Tuning a minibinder against a restriction endonuclease

The target is a restriction endonuclease, or possibly one domain of it: MTTPAPDGKPWYWEGHVQATLVRWLAARHYSVVSAADTASREAGIDVMAVAPDGQELWVSAKGFPEKSRCPQARHWFAGALFDLVFYRSQRADVRLALALPAGFPTYHGLLARVGWLKASLPFTVFWVADDGSVSEE

The starting binder is: MSDLDDRDFEDFFIDTFASYDDTFDEVIKDNGDDDDDDNEDYDPGSDALFEGFLAALAFLLEIIKARS

Predicted complex (target, then binder):
């Protein structure tokens, strides 16, 4: 049995969350156009994919922090929301999503606080679990 | 509406997040090396900063909708 963390990073590290989502999307027949490493920031889009029906999907992916957990998670979540608003400013008709690691109550609480934003700027949340499964809400 | 002319809107938008990001880095740096955050849901300084940032995002989103 092989763990997906050979680099010493936990499964909820942003790079692992992103890679798991990319694999899940590919298994669901998305064409993944870009999945930039954390080293490249030129495009400003973490994951860019096209659904089988041609719908474009742009995703901001975040991990969960190991230190200063609540304040740092709040900060990373703010960055993810910034990404989505910025993405909408660039393209009016792409589907937007967040990818977040599953099982961290802090992110569920933060999502509840921004229901007003979700009504104005619809986005999907991909919950990425440690076993590689992904659920949508 | 001269305060929203041209490229200044995008610069203001990006500067808003960069300012938030810089302020946050100072806050967690001043809190030191130890991760003692069992009371993670109660952090009034970081929470107030987050709420202010959300207000800025709401404003920018309304401008984006008006421009489209």
């Amino acid at each position: 049995m092989t763990t997906p963390a050979p680099d010493g990073k936990p499964w909820y590290w942003e790079g692992h969350v992103q890679a798991t989502l990319v694999r899940w999307l590919a298994a669901r027949h998305y064409s993944v156009v870009s999945a930039a490493d954390t080293a490249s920031r030129e495009a400003g889009i973490d994951v860019m994919a096209v659904a089988p029906d041609g719908q474009e999907l742009w995703v901001s992916a975040k991990g969960f922090p190991e230190k200063s957990r609540c304040p740092q998670a709040r900060h990373w979540f703010a960055g993810a929301l910034f990404d989505l608003v910025f993405y909408r400013s660039q393209r009016a008709d792409v589907r937007l999503a967040l990818a977040l690691p599953a099982g961290f109550p802090t992110y569920h609480g933060l999502l509840a606080r921004v229901g007003w934003l979700k009504a104005s700027l619809p986005f999907t949340v991909f919950w990425v679990a440690d076993d590689g499964s992904v659920s949508e809400e | 509406m001269s305060d929203l002319d041209d490229r200044d809107f995008e610069d203001f938008f990006i500067d808003t997040f960069a300012s938030y990001d810089d302020t946050f880095d100072e806050v967690i740096k001043d809190n030191g090396d130890d991760d003692d955050d069992d009371n993670e849901d109660y952090d009034p300084g970081s929470d107030a900063l987050f709420e202010g940032f959300l207000a800025a995002l709401a404003f920018l989103l309304e401008i984006i909708k008006a421009r489209s």

All structures and binding effects here are computed, not measured.

Round 1 makes F13G in the binder's first helix and L57Y in its second. The bottom line is poorer predicted binding. Phe13 and Leu57 both rest on the target's Phe82 and Val85, but the variant finds no reliable pose. Glycine removes a ring and tyrosine adds bulk, so either could spoil this hydrophobic fit. The starting design remains the parent, the best so far.

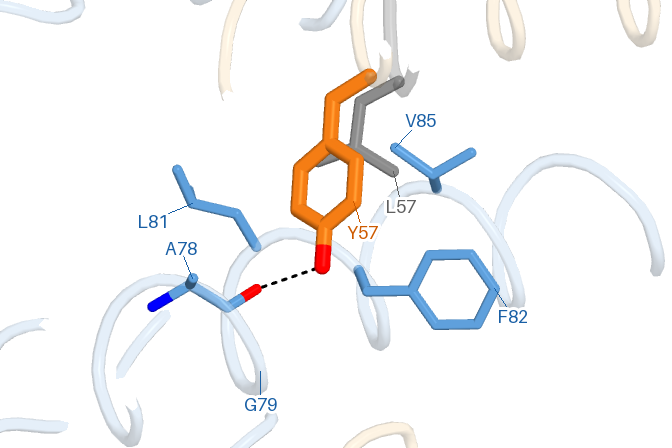
L57Y near target Leu81, Phe82 and Val85, with the old side chain gray, the new one orange and target residues blue. Only one of the repeated predictions is pictured each time, with dashes for its possible hydrogen bonds; a bond that most other predictions lack is treated as absent in the text.

Round 2 tries D41V in the connecting loop and F50E in the second helix. The modelled hold is looser, with no dependable pose. Asp41 only grazes target Cys70, whereas Phe50 nestles among target Arg74, Phe77, Ala78, Leu110 and Arg113. Putting a charge in this largely nonpolar pocket is the likelier culprit.

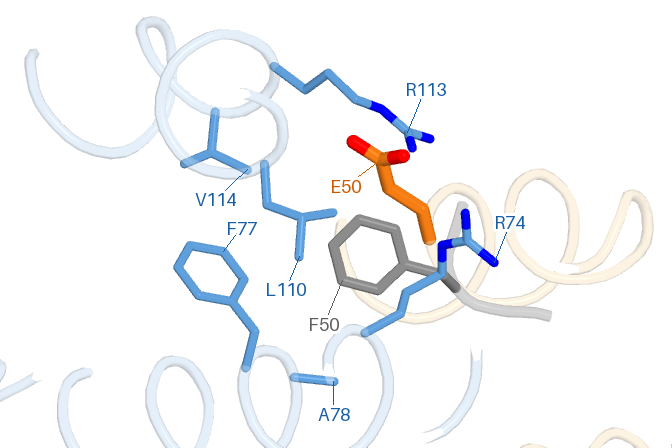
F50E, overlaid on the earlier pose, among target Arg74, Phe77, Leu110 and Arg113.

Round 3 pairs F17K in the first helix with D35A in the loop. In silico, affinity improves greatly over the parent. Lys17 keeps the old ring's contact with target Phe82 but leaves Gly79, while Ala35 still touches target Lys67. The backbone of binder Asp43 gains a hydrogen bond to target Arg74. Lysine may suit an interface edge, its stem packing while its charge stays in water, but neither swap is tested alone. This variant becomes the parent.

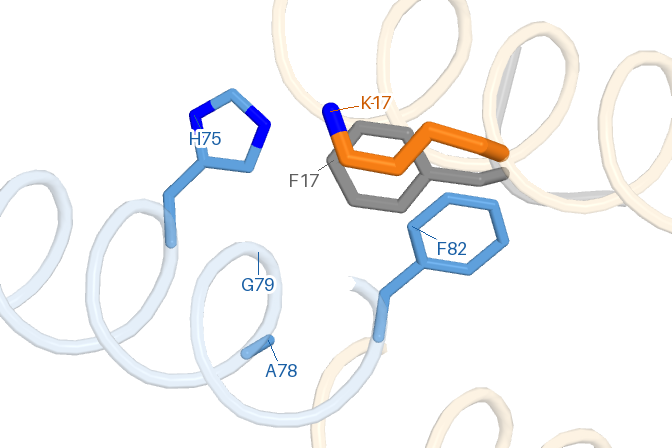
F17K beside target Gly79 and Phe82.

According to the prediction, round 4's Y20F and D36Q make the binder worse at holding the target. In the first helix, Tyr20 lies against target His75 and Ala78, but Phe20 makes no lasting contact, suggesting the hydroxyl helps position the ring. In the loop, Gln36 loses a faint touch on target Arg69.

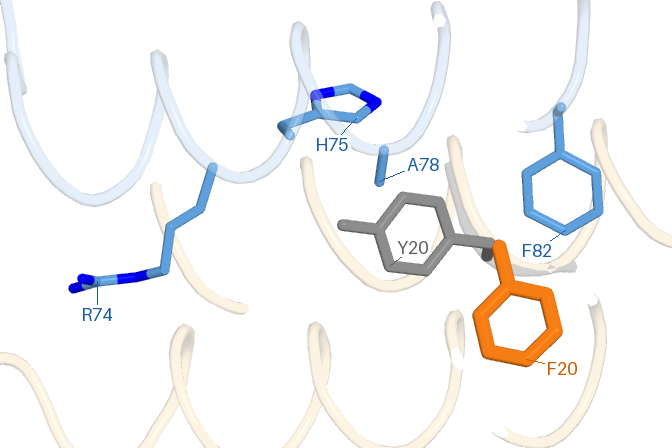
Y20F near target His75 and Ala78.

For round 5's Y20N and the loop swap D43N, the bottom line is much poorer predicted binding. No reliable pose emerges. Asparagine may be too short to replace Tyr20 against target His75 and Ala78, and neutralizing Asp43 removes a charge beside target Arg74.

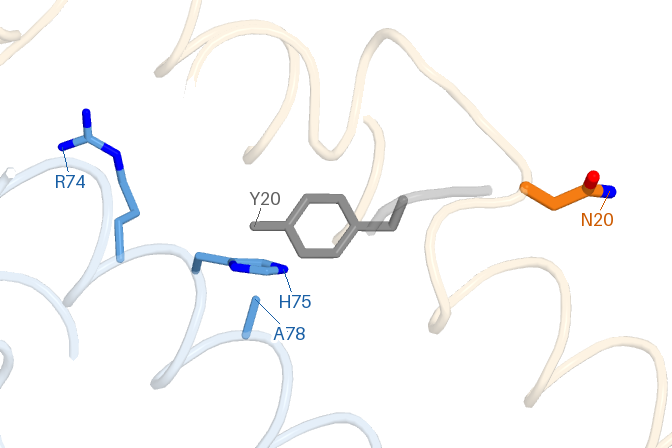
Y20N, overlaid on the earlier pose, near target His75 and Ala78.

Round 6 brings D33K and E40D to the loop. The computed hold is neither tighter nor looser. Glu40's salt bridge to target Arg113 gives way to one from the shorter Asp40 to target Arg74, apparently an even trade. Lys33 loses only glancing contacts. The parent stays.

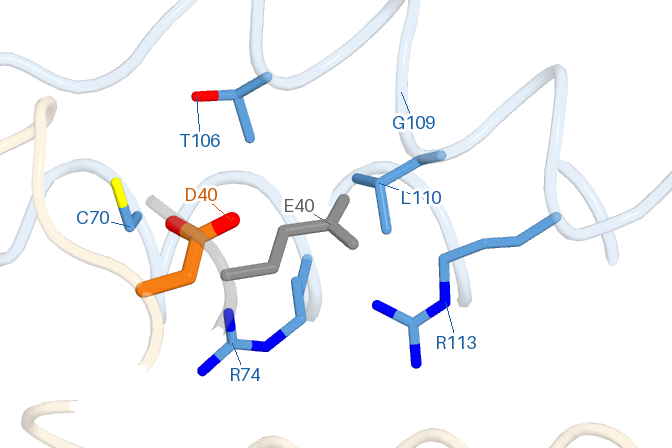
E40D near target Cys70, Arg74 and Arg113.

Round 7 tests S2Q near the binder's N-terminus and D38E in the loop. In silico, affinity is on par with the parent, which is retained. Position 2 has no stable contact either way, and Glu38 gives up only Asp38's light touch on target Arg69 and Cys70.

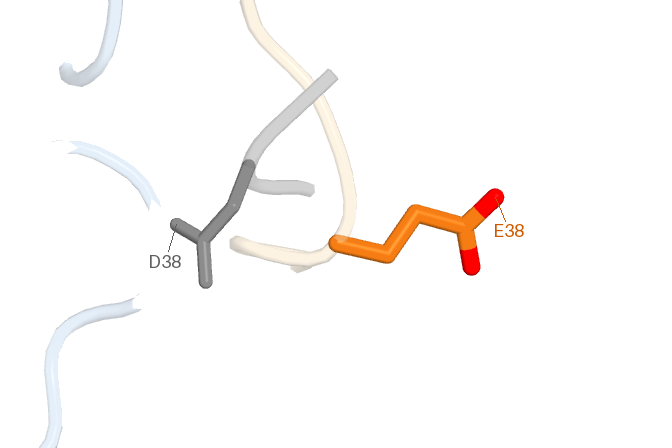
D38E, with the old binder overlaid on the new pose and no target residue close enough to draw.

Round 8's K17L and the loop swap N39I are predicted to make the binder worse at holding the target. Leu17 meets target Phe82 as lysine does, and Ile39 skims target Cys70 as asparagine does. The contacts do not explain the decline.

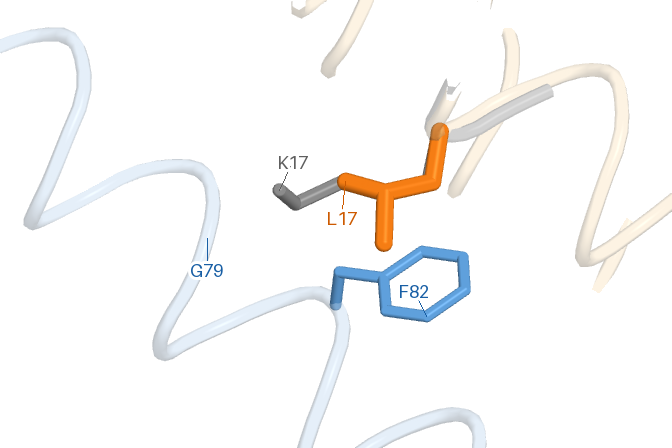
K17L beside target Gly79 and Phe82.

Round 9 combines K17I with F53H in the second helix. The bottom line is far poorer predicted binding. Both new residues still meet target Phe82, but His53 loses target Ala78, and binder Asp47 loses its salt bridge to target Arg74. A smaller, more polar ring probably suits this hydrophobic surface badly, though Ile17 may contribute.

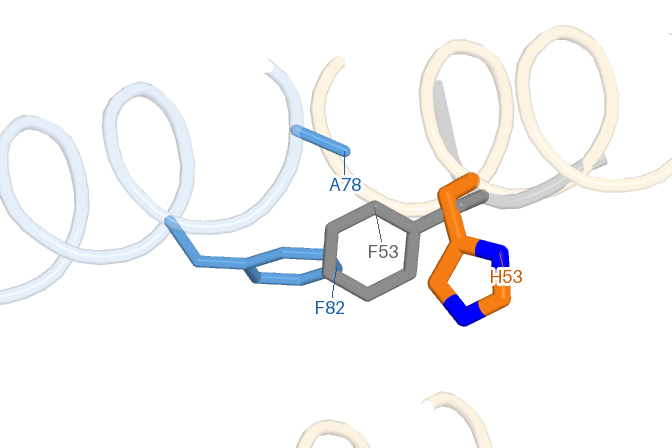
F53H near target Ala78 and Phe82.

Round 10 makes F9L in the first helix and L57M in the second. The modelled hold is about the same. Flexible Met57 keeps target Leu81 and Phe82 and adds Ala78 and Val85, while Leu9 loses a marginal contact with target Ser89. Wider contact need not bring a gain, and the parent stays.

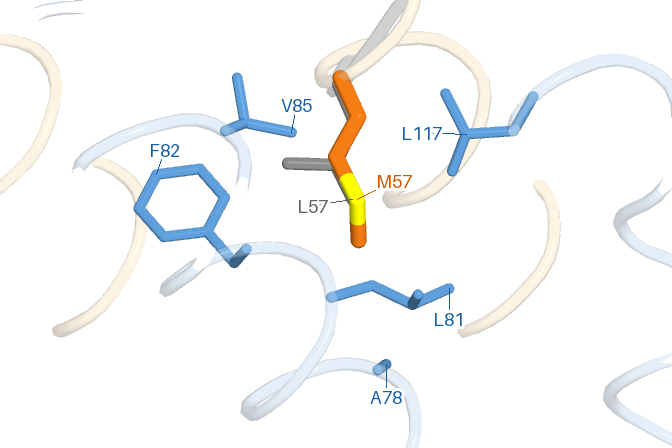
L57M against target Ala78, Leu81, Phe82 and Val85.

With round 11's A35E in the loop and L61I in the second helix, computed affinity is level with the parent. Ile61 keeps target Leu121 and trades Ser120 for the nonpolar Val85 and Leu117. Glu35 loses contact with target Lys67 despite their opposite charges. The effects may cancel, and neither swap is kept.

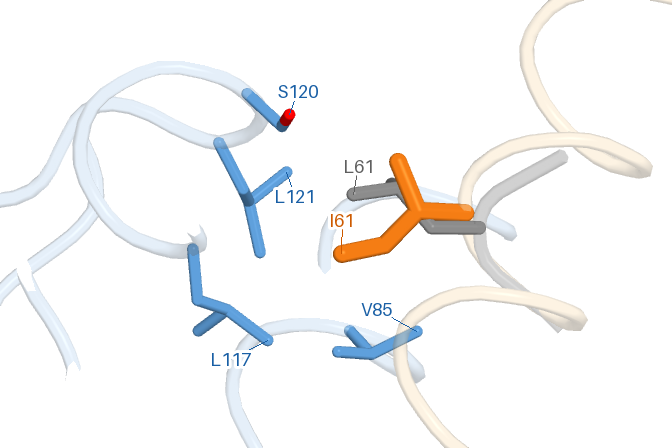
L61I among target Val85, Leu117, Ser120 and Leu121.

According to the prediction, round 12's F53I and A58V, both in the second helix, weaken the hold. Like histidine, Ile53 keeps target Phe82 but loses Ala78, suggesting that phenylalanine best spans the two. Val58 touches target Trp116 just as alanine does.

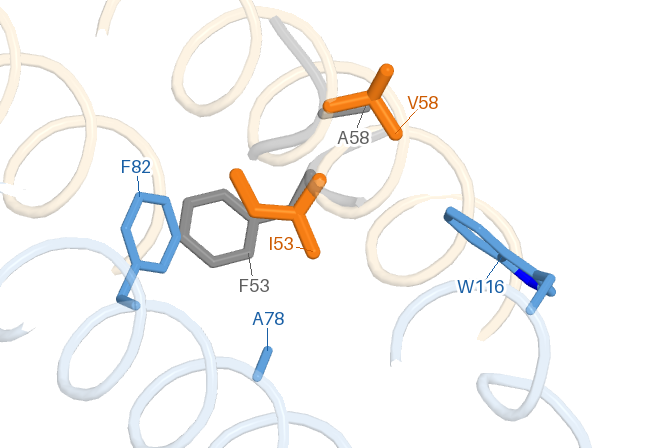
F53I and A58V near target Ala78, Phe82 and Trp116.

For round 13's F9N and D47S, the bottom line is much poorer predicted binding. From the second helix, Asp47 forms salt bridges with target Arg74 and Arg113, whereas short, neutral Ser47 merely brushes Arg74. That probably matters more than Asn9 losing a slight contact with target Ser89.

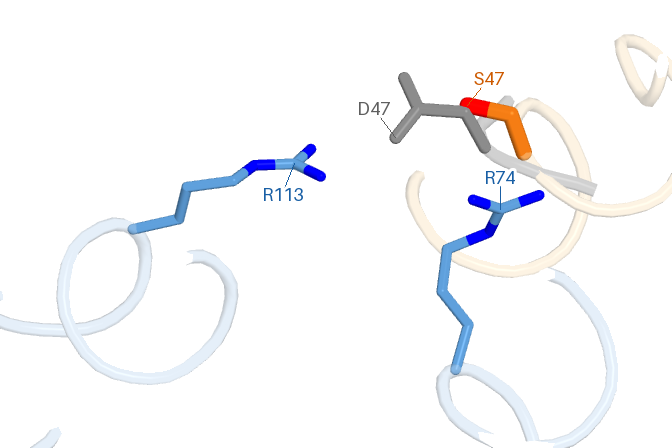
D47S near target Arg74 and Arg113.

Round 14 tries E10Q in the first helix with L61A. The modelled hold is looser. Gln10 loses Glu10's hydrogen bond to target Gln90. Ala61 drops leucine's contacts with target Ser120 and Leu121 and scarcely reaches Val85, probably leaving a hydrophobic gap.

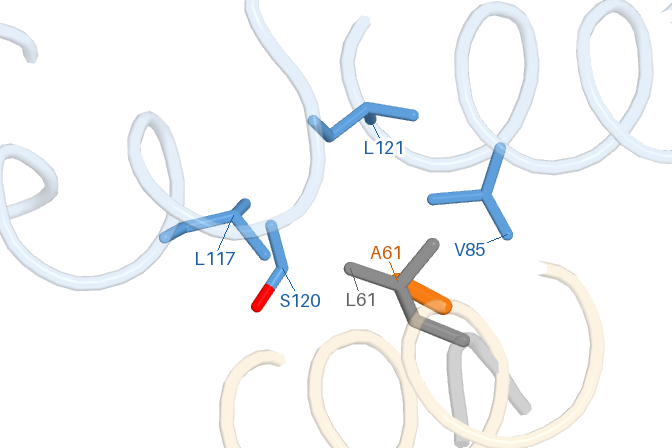
L61A near target Val85, Ser120 and Leu121.

Round 15 makes F24M in the first helix and N39G in the loop. In silico, affinity declines relative to the parent. Phe24 covers target Pro71, Gln72 and His75, but Met24 keeps only His75, so a broad ring seems useful here. Gly39 loses a faint contact with target Cys70.

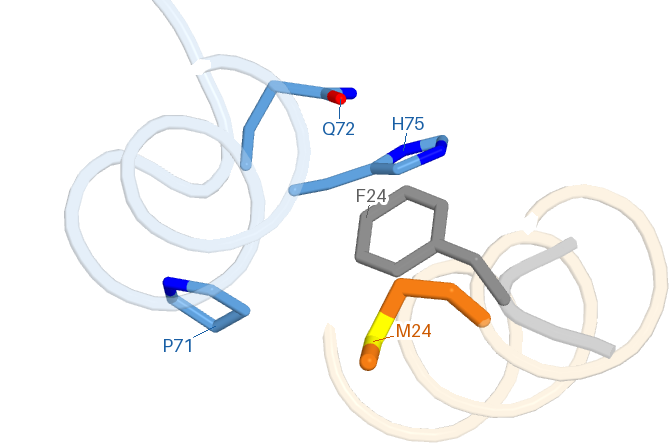
F24M near target Pro71, Gln72 and His75.

Round 16's D6P in the first helix and L60M in the second are predicted to make the binder better at holding the target. Leu60 hardly reaches target Val85, while the longer Met60 settles on both Val85 and Phe82. Binder Ile14 also gains target Phe86, though Glu10's hydrogen bond disappears. Position 6 stays clear of the target, so methionine's reach is the more evident explanation, although proline could act indirectly. Both swaps enter the parent.

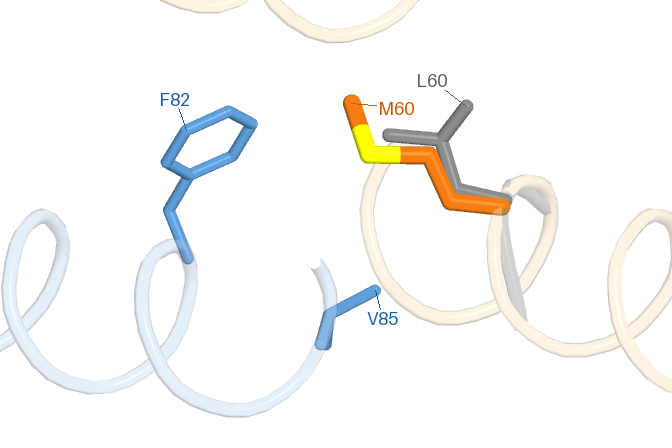
L60M beside target Phe82 and Val85.

Round 17 pairs the loop swap D37Y with M60E. The bottom line is poorer predicted binding. Tyr37 exchanges a slight touch on target Arg69 for packing on Pro71, but Glu60 abandons target Phe82 and Val85, and binder Leu57 and Leu61 also lose Val85. That oily patch likely disfavors a carboxylate.

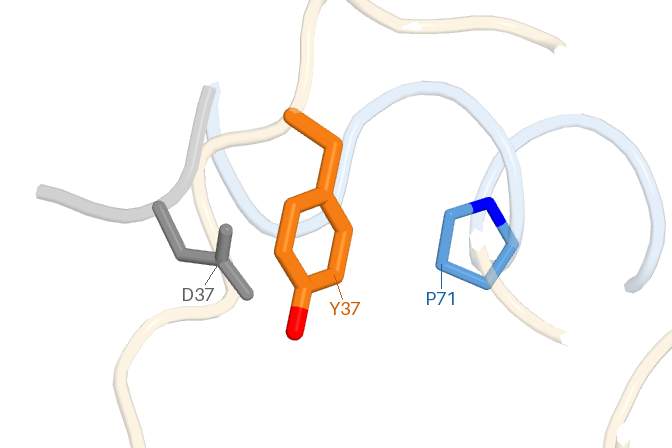
D37Y near target Pro71, with the old binder overlaid on the new pose.

Round 18 tests Y20I and F50A. The computed hold is far looser, with no trustworthy pose. The swaps remove the ring against target His75 and the ring between target Phe77 and Leu110. As with glutamate, alanine probably cannot fill Phe50's pocket, though either loss could be decisive.

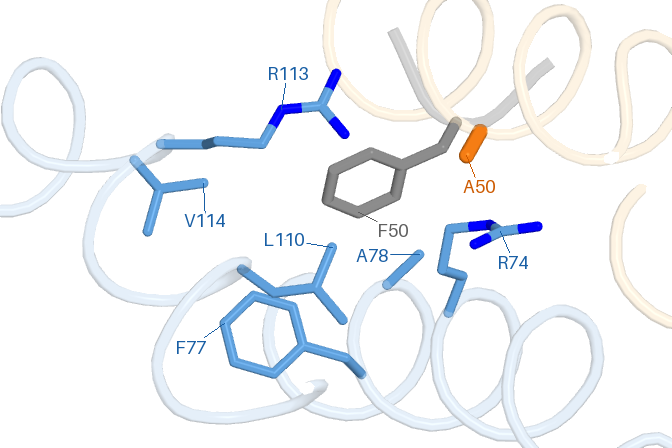
F50A among target Arg74, Phe77, Leu110 and Arg113.

Round 19 combines S46T and L61I in the second helix. In silico, affinity improves over the parent. Thr46 keeps serine's hydrogen bond to target Arg74 and, with its extra methyl, packs on Pro71. Ile61 adds target Leu117 to Val85 and Leu121. Binder Asp43 gains a salt bridge to target Arg74, and Glu10 regains its bond to target Gln90. L61I brought no gain alongside A35E on an earlier parent, so threonine or the new context may be responsible. Both swaps are kept.

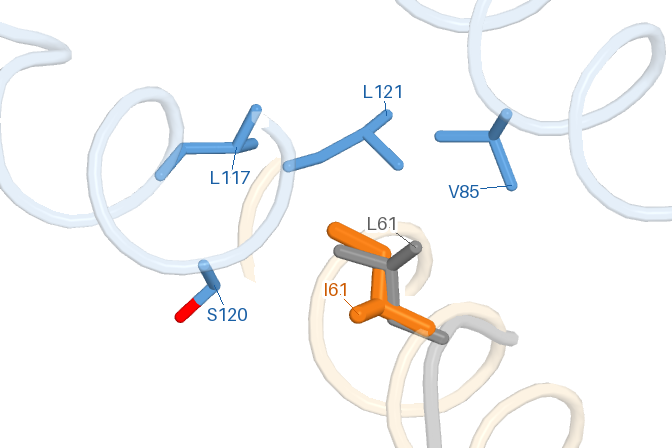
L61I among target Val85, Leu117 and Leu121.

This variant is the best overall, carrying D6P, F17K, D35A, S46T, L60M and L61I. It is predicted to bind far better than the start, with a confidently modelled interface.

Its sequence is: MSDLDPRDFEDFFIDTKASYDDTFDEVIKDNGDDADDDNEDYDPGTDALFEGFLAALAFMIEIIKARS

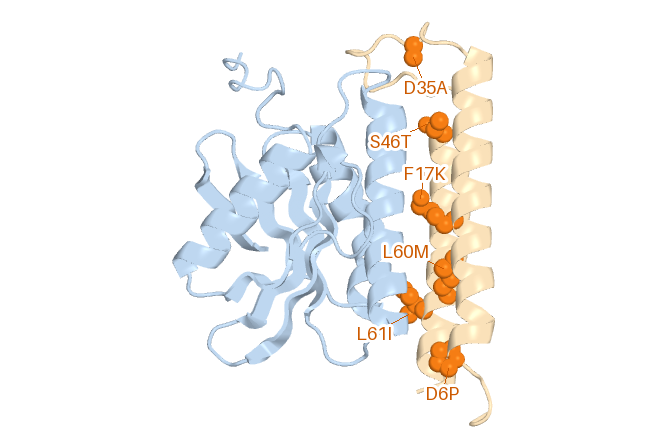
The final complex, with the target pale blue, the binder pale orange and side chains that differ from the start as orange spheres.

The predictions favor a binder that covers the target's hydrophobic helical face, though paired swaps leave individual roles inferred. Binder Phe50 fills the pocket by target Phe77 and Leu110, while Phe13 and Phe53 flank target Phe82. Sizeable nonpolar side chains suit the surface running from target Phe82 and Val85 to Leu117 and Leu121: leucine or methionine at binder position 57, methionine at 60, and isoleucine or leucine at 61. Binder Tyr20 and Phe24 cover the area around target His75, and the favored designs have lysine rather than a hydrophobic residue at 17.

Target Arg74 and Arg113 call for acidic partners, especially binder Asp47, supported by Asp43, Glu51 and a hydroxyl at 46. The predictions argue against removing the aromatic rings at the interface, shrinking position 61, neutralizing Asp47 or putting charges into the hydrophobic core. Conservative swaps in the loop's loosely contacting residues appear to offer little.